Engineer: The target is a histidine phosphatase family protein from Micrococcales, possibly a single domain.

Target sequence: MQPGPFDHALAPDPDALTLYLVRHGRTVFNAQRRIQGWSDSDLTDDGLAGVRATARNLEPLELHAAYTSPSERTLTTSAEILAYHPGLEPEARDGLREFNFGVYEERPESELVDHVDWMVLFREVLEGTYPGFPGGESAQVYLERVQAVFADIETRHRPGENVLVVSHGMTLMVYLAMSGIVSGQALANASVTVVHVRDGRRTAAVVGHDPSGTAPREGRLQQAEATAIEAEVEQGD

Starting minibinder: MSNKLIIKKVEIDKEKKILIVYYTVDGDEKRVKWSNPNVEILGDEIEENPDGTRTPMAKDNGYIIFVIMKKDGEGNIYVL

Predicted starting complex, target first:
């Protein structure tokens, strides 16, 4: 059963800048569990189908601007989406790239695990303390460019504008974290996150919305939630 | 200008496979809860690293839930 042409969870806010954050479609390297930062691979057939479902879901929106990472996988994703928005061309931004894994690019993820504890690596990147792999970038440089590119995008637009941003899983998660937005799950390929920016504050209307239904089954959280808690902190004995 | 997230409390129930993190964003109280049979709790308590960061708390279907708290209370929650 196909989803409808518009999902009301994706509605813009006329009093805010609305960012539509899209993670690129599933790629060959995703399917092979190969490291893919600045290196690239084609979308898989199901990855392209997922992107096309997202594109149909975003078709009813009026988009005022579009930004994309310059990687082929994000260029392809943005082109599929913008096929429904003639006259709008994406602006490629280096700051939207994924982390550069240097010499580990294209290698199986298992090689990284054998050499460096994967969990420790991710923690150090997210903390900004990882010095980087040979041929890659430091975590500090990475986090600084992500912060800078989103700050620039946000300052270029005004309340009532709807802006598409096509980027990568870790980079979008970093932006959400910097914005105080908690996701209960990883961002699926081709998923849409809707962020309203108002008076310098960011709130998410939806995180990781997957209109395709083709998100990888593996690693998907089923019951995570985030809620406001008042007074309950005092309900202990 | 970024929204500031402060981690207030973490509740872990390994038998029921529940992880709850209580936090504030700019003073607004919130929580996030993971409770499903695929959640694997990776520790009984949060151990603070020398730089004020903490180890990951849980793993679900190949994803890791990171609960990171800096020495000033500012923190981040990631699912990767």
């Amino acid at each position: 059963m196909q989803p409808g042409p518009f999902d009301h969870a994706l509605a813009p806010d006329p009093d805010a800048l609305t960012l539509y954050l899209v993670r690129h479609g599933r790629t060959v390297f995703n399917a092979q569990r190969r490291i893919q930062g600045w290196s690239d691979s084609d979308l898989t057939d199901d990855g392209l189908a997922g992107v096309r479902a997202t594109a149909r879901n975003l078709e009813p929106l009026e988009l005022h601007a579009a930004y994309t990472s310059p990687s082929e996988r994000t260029l392809t994703t943005s082109a599929e989406i913008l096929a429904y928005h003639p006259g709008l061309e994406p602006e490629a931004r280096d700051g939207l790239r994924e982390f550069n894994f240097g010499v580990y690019e294209e290698r199986p993820e298992s090689e990284l695990v054998d050499h460096v504890d994967w969990m420790v690596l991710f923690r150090e990147v997210l903390e900004g303390t990882y010095p980087g792999f040979p041929g890659g970038e430091s975590a500090q440089v990475y986090l600084e460019r992500v912060q800078a590119v989103f700050a620039d995008i946000e300052t270029r637009h005004r309340p009532g504008e709807n802006v598409l941003v096509v980027s990568h899983g870790m980079t979008l998660m970093v932006y959400l974290a910097m914005s105080g937005i908690v996701s209960g799950q990883a961002l699926a390929n081709a998923s849409v996150t809707v962020v309203h920016v108002r008076d310098g504050r960011r709130t998410a209307a939806v995180v990781g919305h997957d209109p395709s239904g083709t998100a990888p089954r593996e690693g998907r959280l089923q019951q995570a939630e985030a809620t406001a808690i008042e007074a309950e902190v005092e309900q202990g004995d | 200008m970024s929204n500031k997230l402060i981690i207030k409390k973490v509740e872990i129930d390994k038998e029921k496979k529940i992880l709850i993190v209580y936090y504030t964003v700019d003073g607004d109280e919130k929580r996030v809860k993971w409770s499903n049979p695929n959640v694997e709790i990776l520790g009984d308590e949060i151990e603070e690293n020398p730089d004020g960061t903490r180890t990951p708390m849980a793993k679900d279907n190949g994803y890791i839930i990171f609960v990171i708290m800096k020495k000033d209370g500012e923190g981040n929650i990631y699912v990767l």

All structures and binding effects here are computed predictions, not experimental measurements.

The first step replaces binder Val32 with Lys. The valine rests against target Val182. What happens?

Analyst: The calculation shows no real preference, so valine stays. Lysine still reaches Val182 as the pose shifts, and its hydrocarbon stem may stand in for valine.

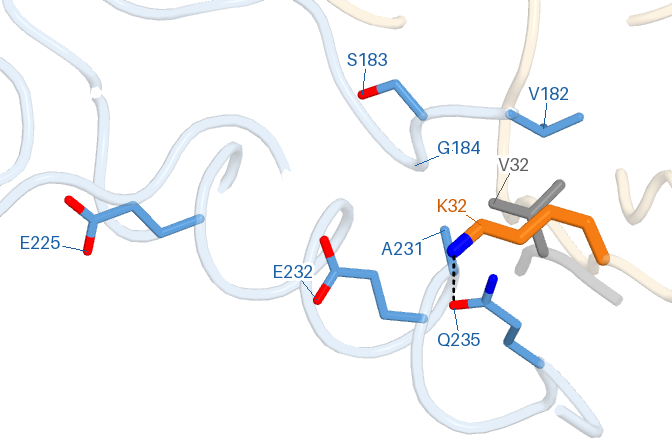
Val32 to Lys near target Val182, Ser183 and Glu232, with the old side chain gray, the new one orange and target residues blue. Throughout, dashed lines are the polar contacts of just the one model drawn; the discussion ignores those that don't recur across predictions.

Engineer: What about binder Trp34 to Tyr? Tryptophan lies against target Gly184 and hydrogen-bonds to its backbone.

Analyst: The modelled interface holds level, and tryptophan remains. Tyrosine also covers Gly184 but bonds to the target's Ser183 backbone, so either polar aromatic seems suitable.

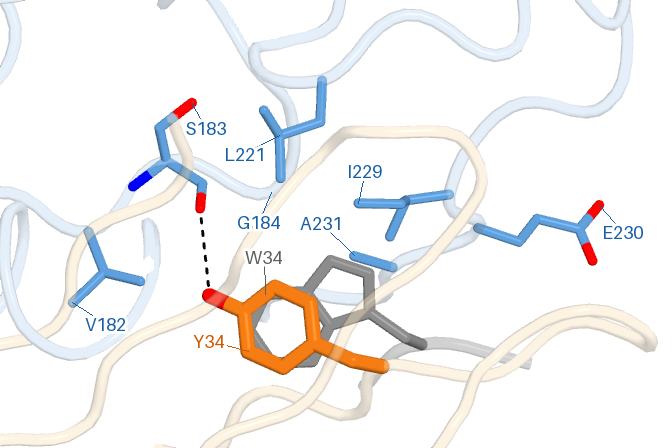
Trp34 to Tyr beside target Ser183 and Gly184.

Engineer: Now binder Arg31 to Tyr, Ser35 to Pro and Asn61 to His together. Arg31 grazes target Ile229; the others have no stable contact.

Analyst: The combination is strongly disfavored by the calculation and dropped. The binder cannot be placed reliably, and this step cannot single out a cause.

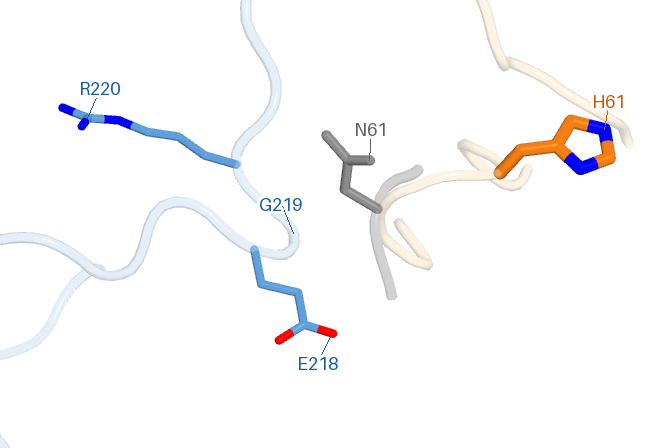
Asn61 to His, overlaid on the earlier pose near target Glu218, Gly219 and Arg220.

Engineer: How does binder Arg54 to Ile fare? The arginine has no lasting target contact.

Analyst: It underperforms badly in silico, leaving the pose uncertain, so arginine stays. The contacts don't explain this.

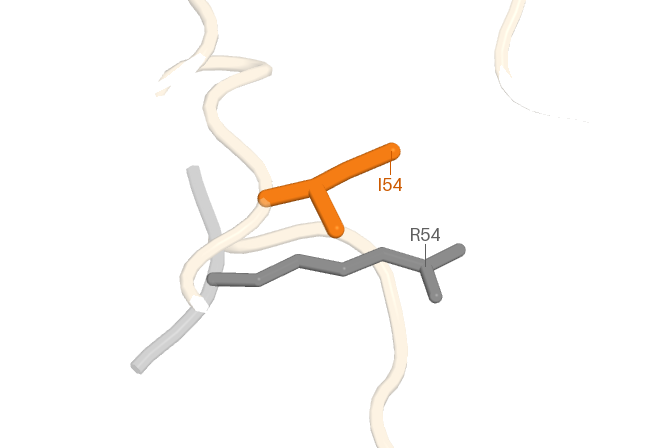
Arg54 to Ile on the earlier pose, with no target residue close enough to draw.

Engineer: And binder Ser35 to Thr, in a loop that doesn't consistently touch the target?

Analyst: The prediction is essentially unchanged, and serine is retained. Threonine finds no regular partner either.

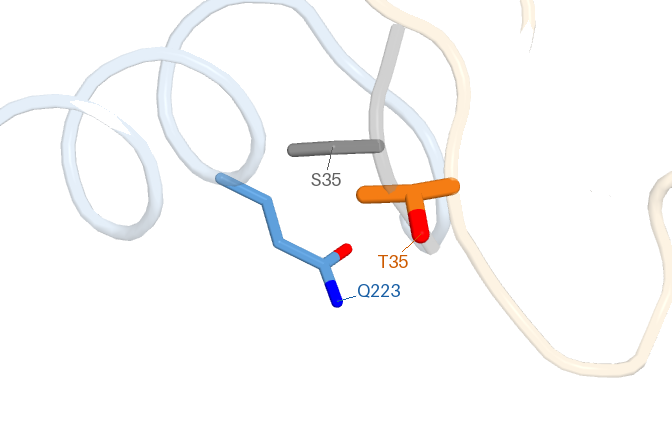
Ser35 to Thr near target Gln223.

Engineer: Next come binder Pro37 to Gly, Thr53 to Asn and Leu80 to Phe. Pro37 has no stable contact, Thr53 brushes target Arg123 and Glu127, and Leu80 meets target Phe122, Leu126 and Met173.

Analyst: The modelled interface improves, and all three carry forward. Phe80 keeps leucine's partners and adds target Met170, Asn53 hydrogen-bonds to Glu127, and Gly37 stays unengaged. Fuller hydrophobic packing and the polar bond may both help, but neither is tested alone.

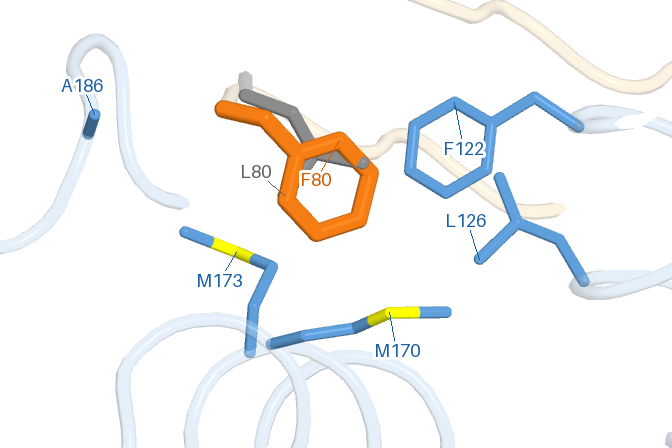
Leu80 to Phe among target Phe122, Leu126, Met170 and Met173.

Engineer: What about binder Thr55 to Ser? This strand residue leans on target Arg123.

Analyst: Serine is favored by the calculation and kept. It stays against Arg123, bonds to it through its own backbone, and hydrogen-bonds to target Glu127. Binder Asn76 gains a bond to the target's Ala177 backbone, though binder Asn49 and Asn53 lose their hydrogen bonds. Removing the methyl group may let the hydroxyl settle more easily.

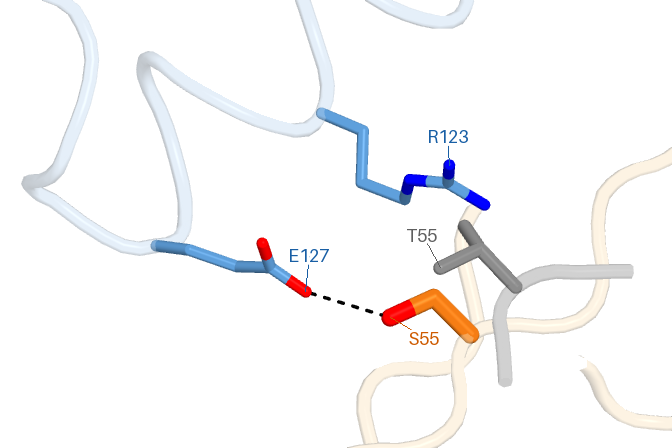
Thr55 to Ser beside target Arg123 and Glu127.

Engineer: And binder Asn61 to His alone? Its backbone now hydrogen-bonds to target Gln223.

Analyst: Against the best design so far, the modelled interface deteriorates sharply, with no dependable pose, so asparagine stays. Histidine may fit this loop poorly, and could have contributed to the earlier combination's decline.

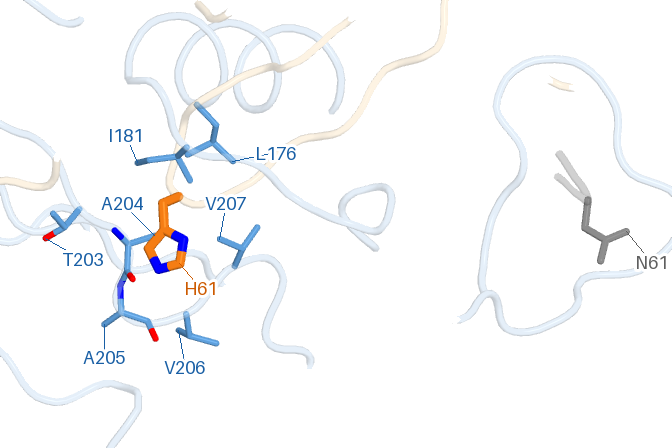
Asn61 to His, overlaid on the earlier pose with target Leu176, Ile181 and Val206.

Engineer: What follows from binder Lys59 to Glu? The lysine has no regular target partner.

Analyst: The charge reversal is heavily disfavored and discarded. No convincing placement emerges, and no lost contact accounts for that.

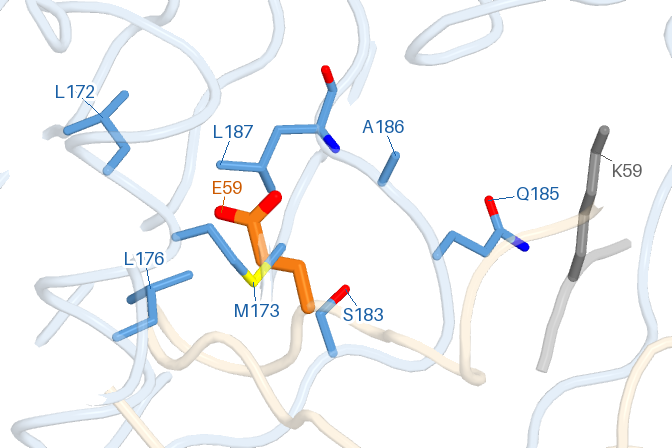
Lys59 to Glu, overlaid on the earlier pose with target Leu172, Met173 and Leu176.

Engineer: How about binder Leu42 to Ser? This loop leucine sits against target Met119.

Analyst: Serine greatly underperforms in silico, so leucine remains. The pose becomes unreliable, plausibly because a small polar side chain cannot cover the greasy methionine.

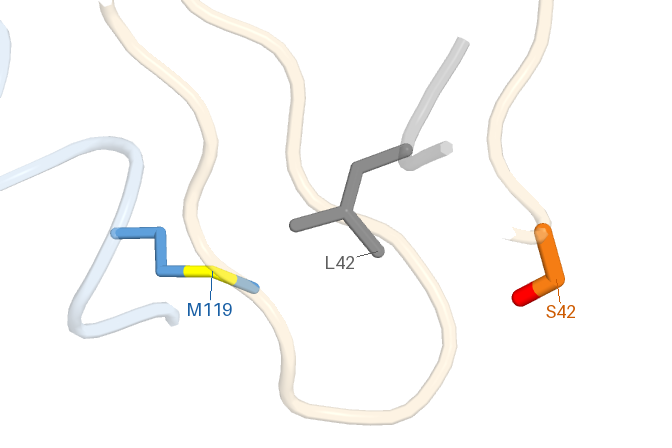
Leu42 to Ser, overlaid on the earlier pose beside target Met119.

Engineer: Then binder Lys33 to Glu? Its backbone hydrogen-bonds with that of target Glu232.

Analyst: This outperforms the best design so far in silico and is adopted. Glu33 has no stable target contact, and Asn76 loses its bond. However, the pose shifts, bringing binder Met57 against target Val120 and binder Lys59 into a salt bridge with target Asp114. The benefit probably comes from that repositioning.

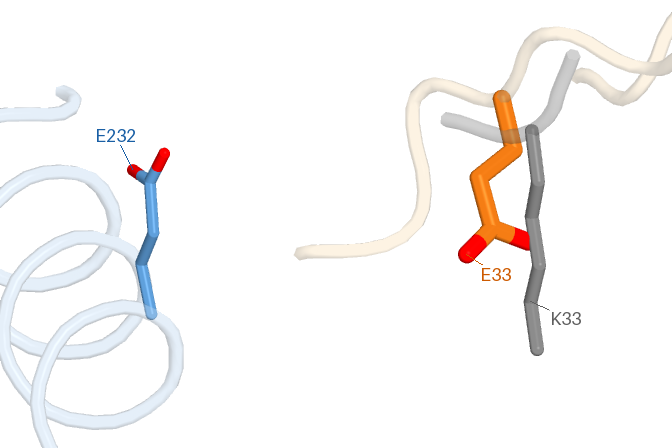
Lys33 to Glu near target Glu232.

Engineer: What does binder Lys59 to Glu do now, with lysine paired to target Asp114?

Analyst: The modelled interface deteriorates severely, with no trustworthy pose, and lysine stays. Glutamate could repel Asp114, but it also fares badly before that bridge forms, so losing the bridge is unlikely to be the whole explanation.

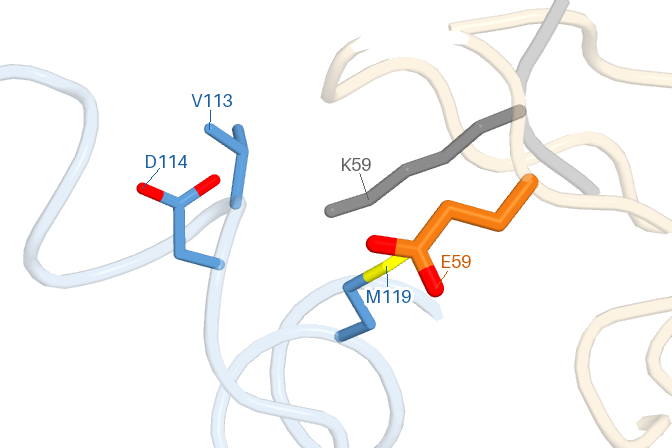
Lys59 to Glu, overlaid on the earlier pose near target Val113, Asp114 and Met119.

Engineer: And binder Met1 to Tyr? The terminal methionine only skims target Gly200 and Arg202.

Analyst: The calculation strongly disfavors it, so methionine is retained. The binder's position becomes uncertain, which such light contacts hardly explain.

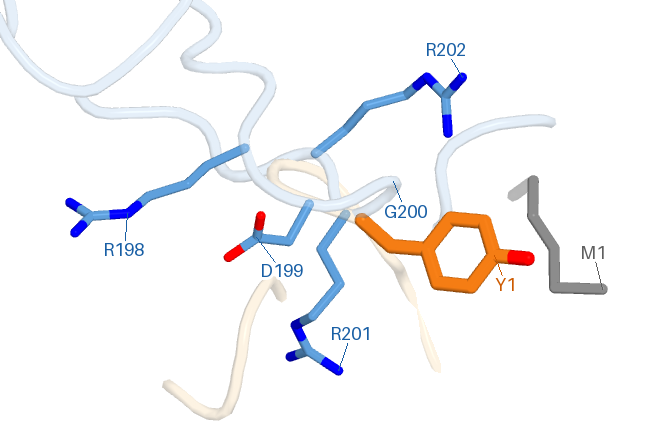
Met1 to Tyr, overlaid on the earlier pose near target Gly200, Arg201 and Arg202.

Engineer: What about binder Pro56 to Val, a strand position without lasting target contact?

Analyst: The modelled interface improves, and valine carries forward. It doesn't engage the target either, but the pose shifts: binder Met1 settles against target Tyr175, Met178 and Arg202, while binder Ser55 loses its backbone bond. Valine generally suits strands better than proline, so the effect may act through the binder's fold.

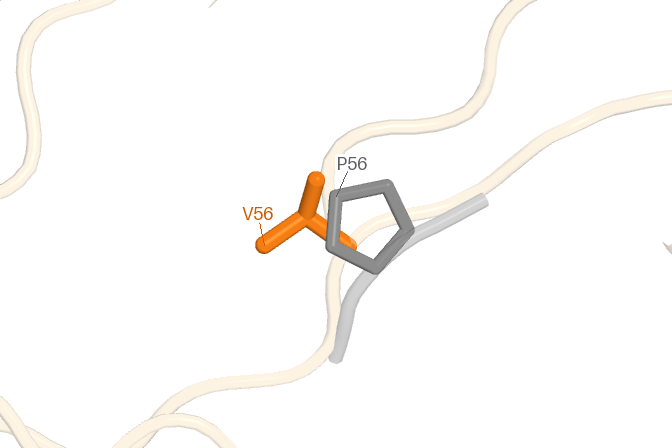
Pro56 to Val, with no target residue close enough to draw.

Engineer: How does binder Glu47 to Gln compare? Glutamate just brushes target Arg123.

Analyst: It comes out about even, and glutamate stays. The pose shifts but the contact remains marginal, suggesting this charge matters little.

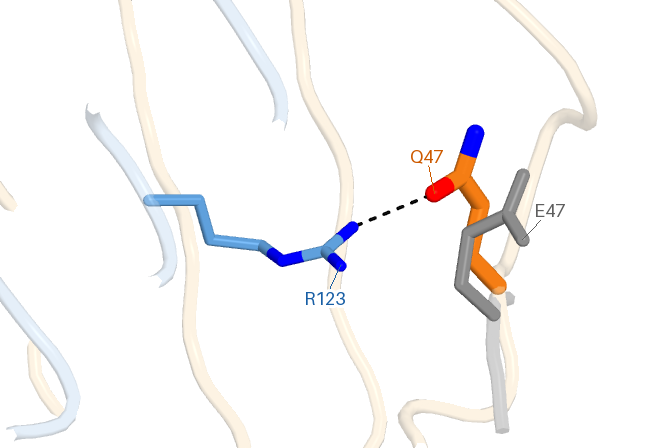
Glu47 to Gln near target Arg123.

Engineer: Now binder Val25 to Phe, Gly62 to Gln and Val79 to Gln. Val25 grazes target Gly180, Gly62 has no stable contact, and Val79 lies against target Gly184 and Gln185.

Analyst: Together they underperform by a wide margin and are dropped. No reliable pose remains. Crowding, lost loop flexibility or lost packing could contribute, but the replacements aren't separated.

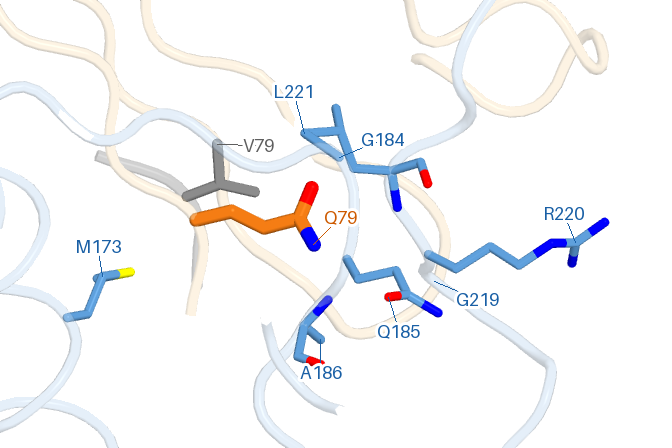
Val79 to Gln, overlaid on the earlier pose near target Gly184, Gln185 and Ala186.

Engineer: Which design is best overall?

Analyst: The one carrying Lys33 to Glu, Pro37 to Gly, Thr53 to Asn, Thr55 to Ser, Pro56 to Val and Leu80 to Phe. It far outperforms the start in silico, with a confidently predicted interface.

Final sequence: MSNKLIIKKVEIDKEKKILIVYYTVDGDEKRVEWSNGNVEILGDEIEENPDGNRSVMAKDNGYIIFVIMKKDGEGNIYVF

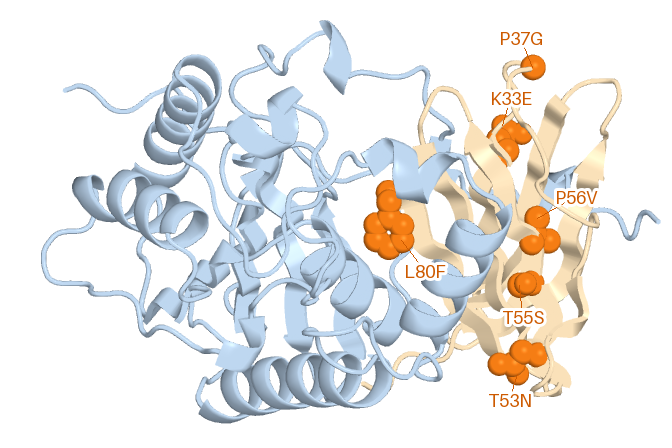
The final complex, with the target pale blue, the binder pale orange and side chains differing from the start as orange spheres.

Engineer: What does this target want from a binder?

Analyst: The predictions favor hydrophobic cover for its helices. Binder Phe66, Tyr78 and Phe80 present aromatic rings to the patch around target Phe122, Leu126 and Met173, while binder Leu42, Met57 and Ile64 cover target Met119. Along the target's Val182 to Gly184 loop, binder position 32 accepts valine or lysine, and position 34 tryptophan or tyrosine.

Polar partners complete the modelled interface. Binder Asn49, Asn53 and Ser55 supply hydrogen bonds to the target's Arg123 and Glu127 region, binder Lys59 pairs with target Asp114, and binder Asp26 with target Arg201. Glu33 and Val56 in the binder appear to help indirectly.

The calculations argue against tyrosine at binder position 1, serine at 42, isoleucine at 54, glutamate at 59 and histidine at 61, so even positions with little target contact need care.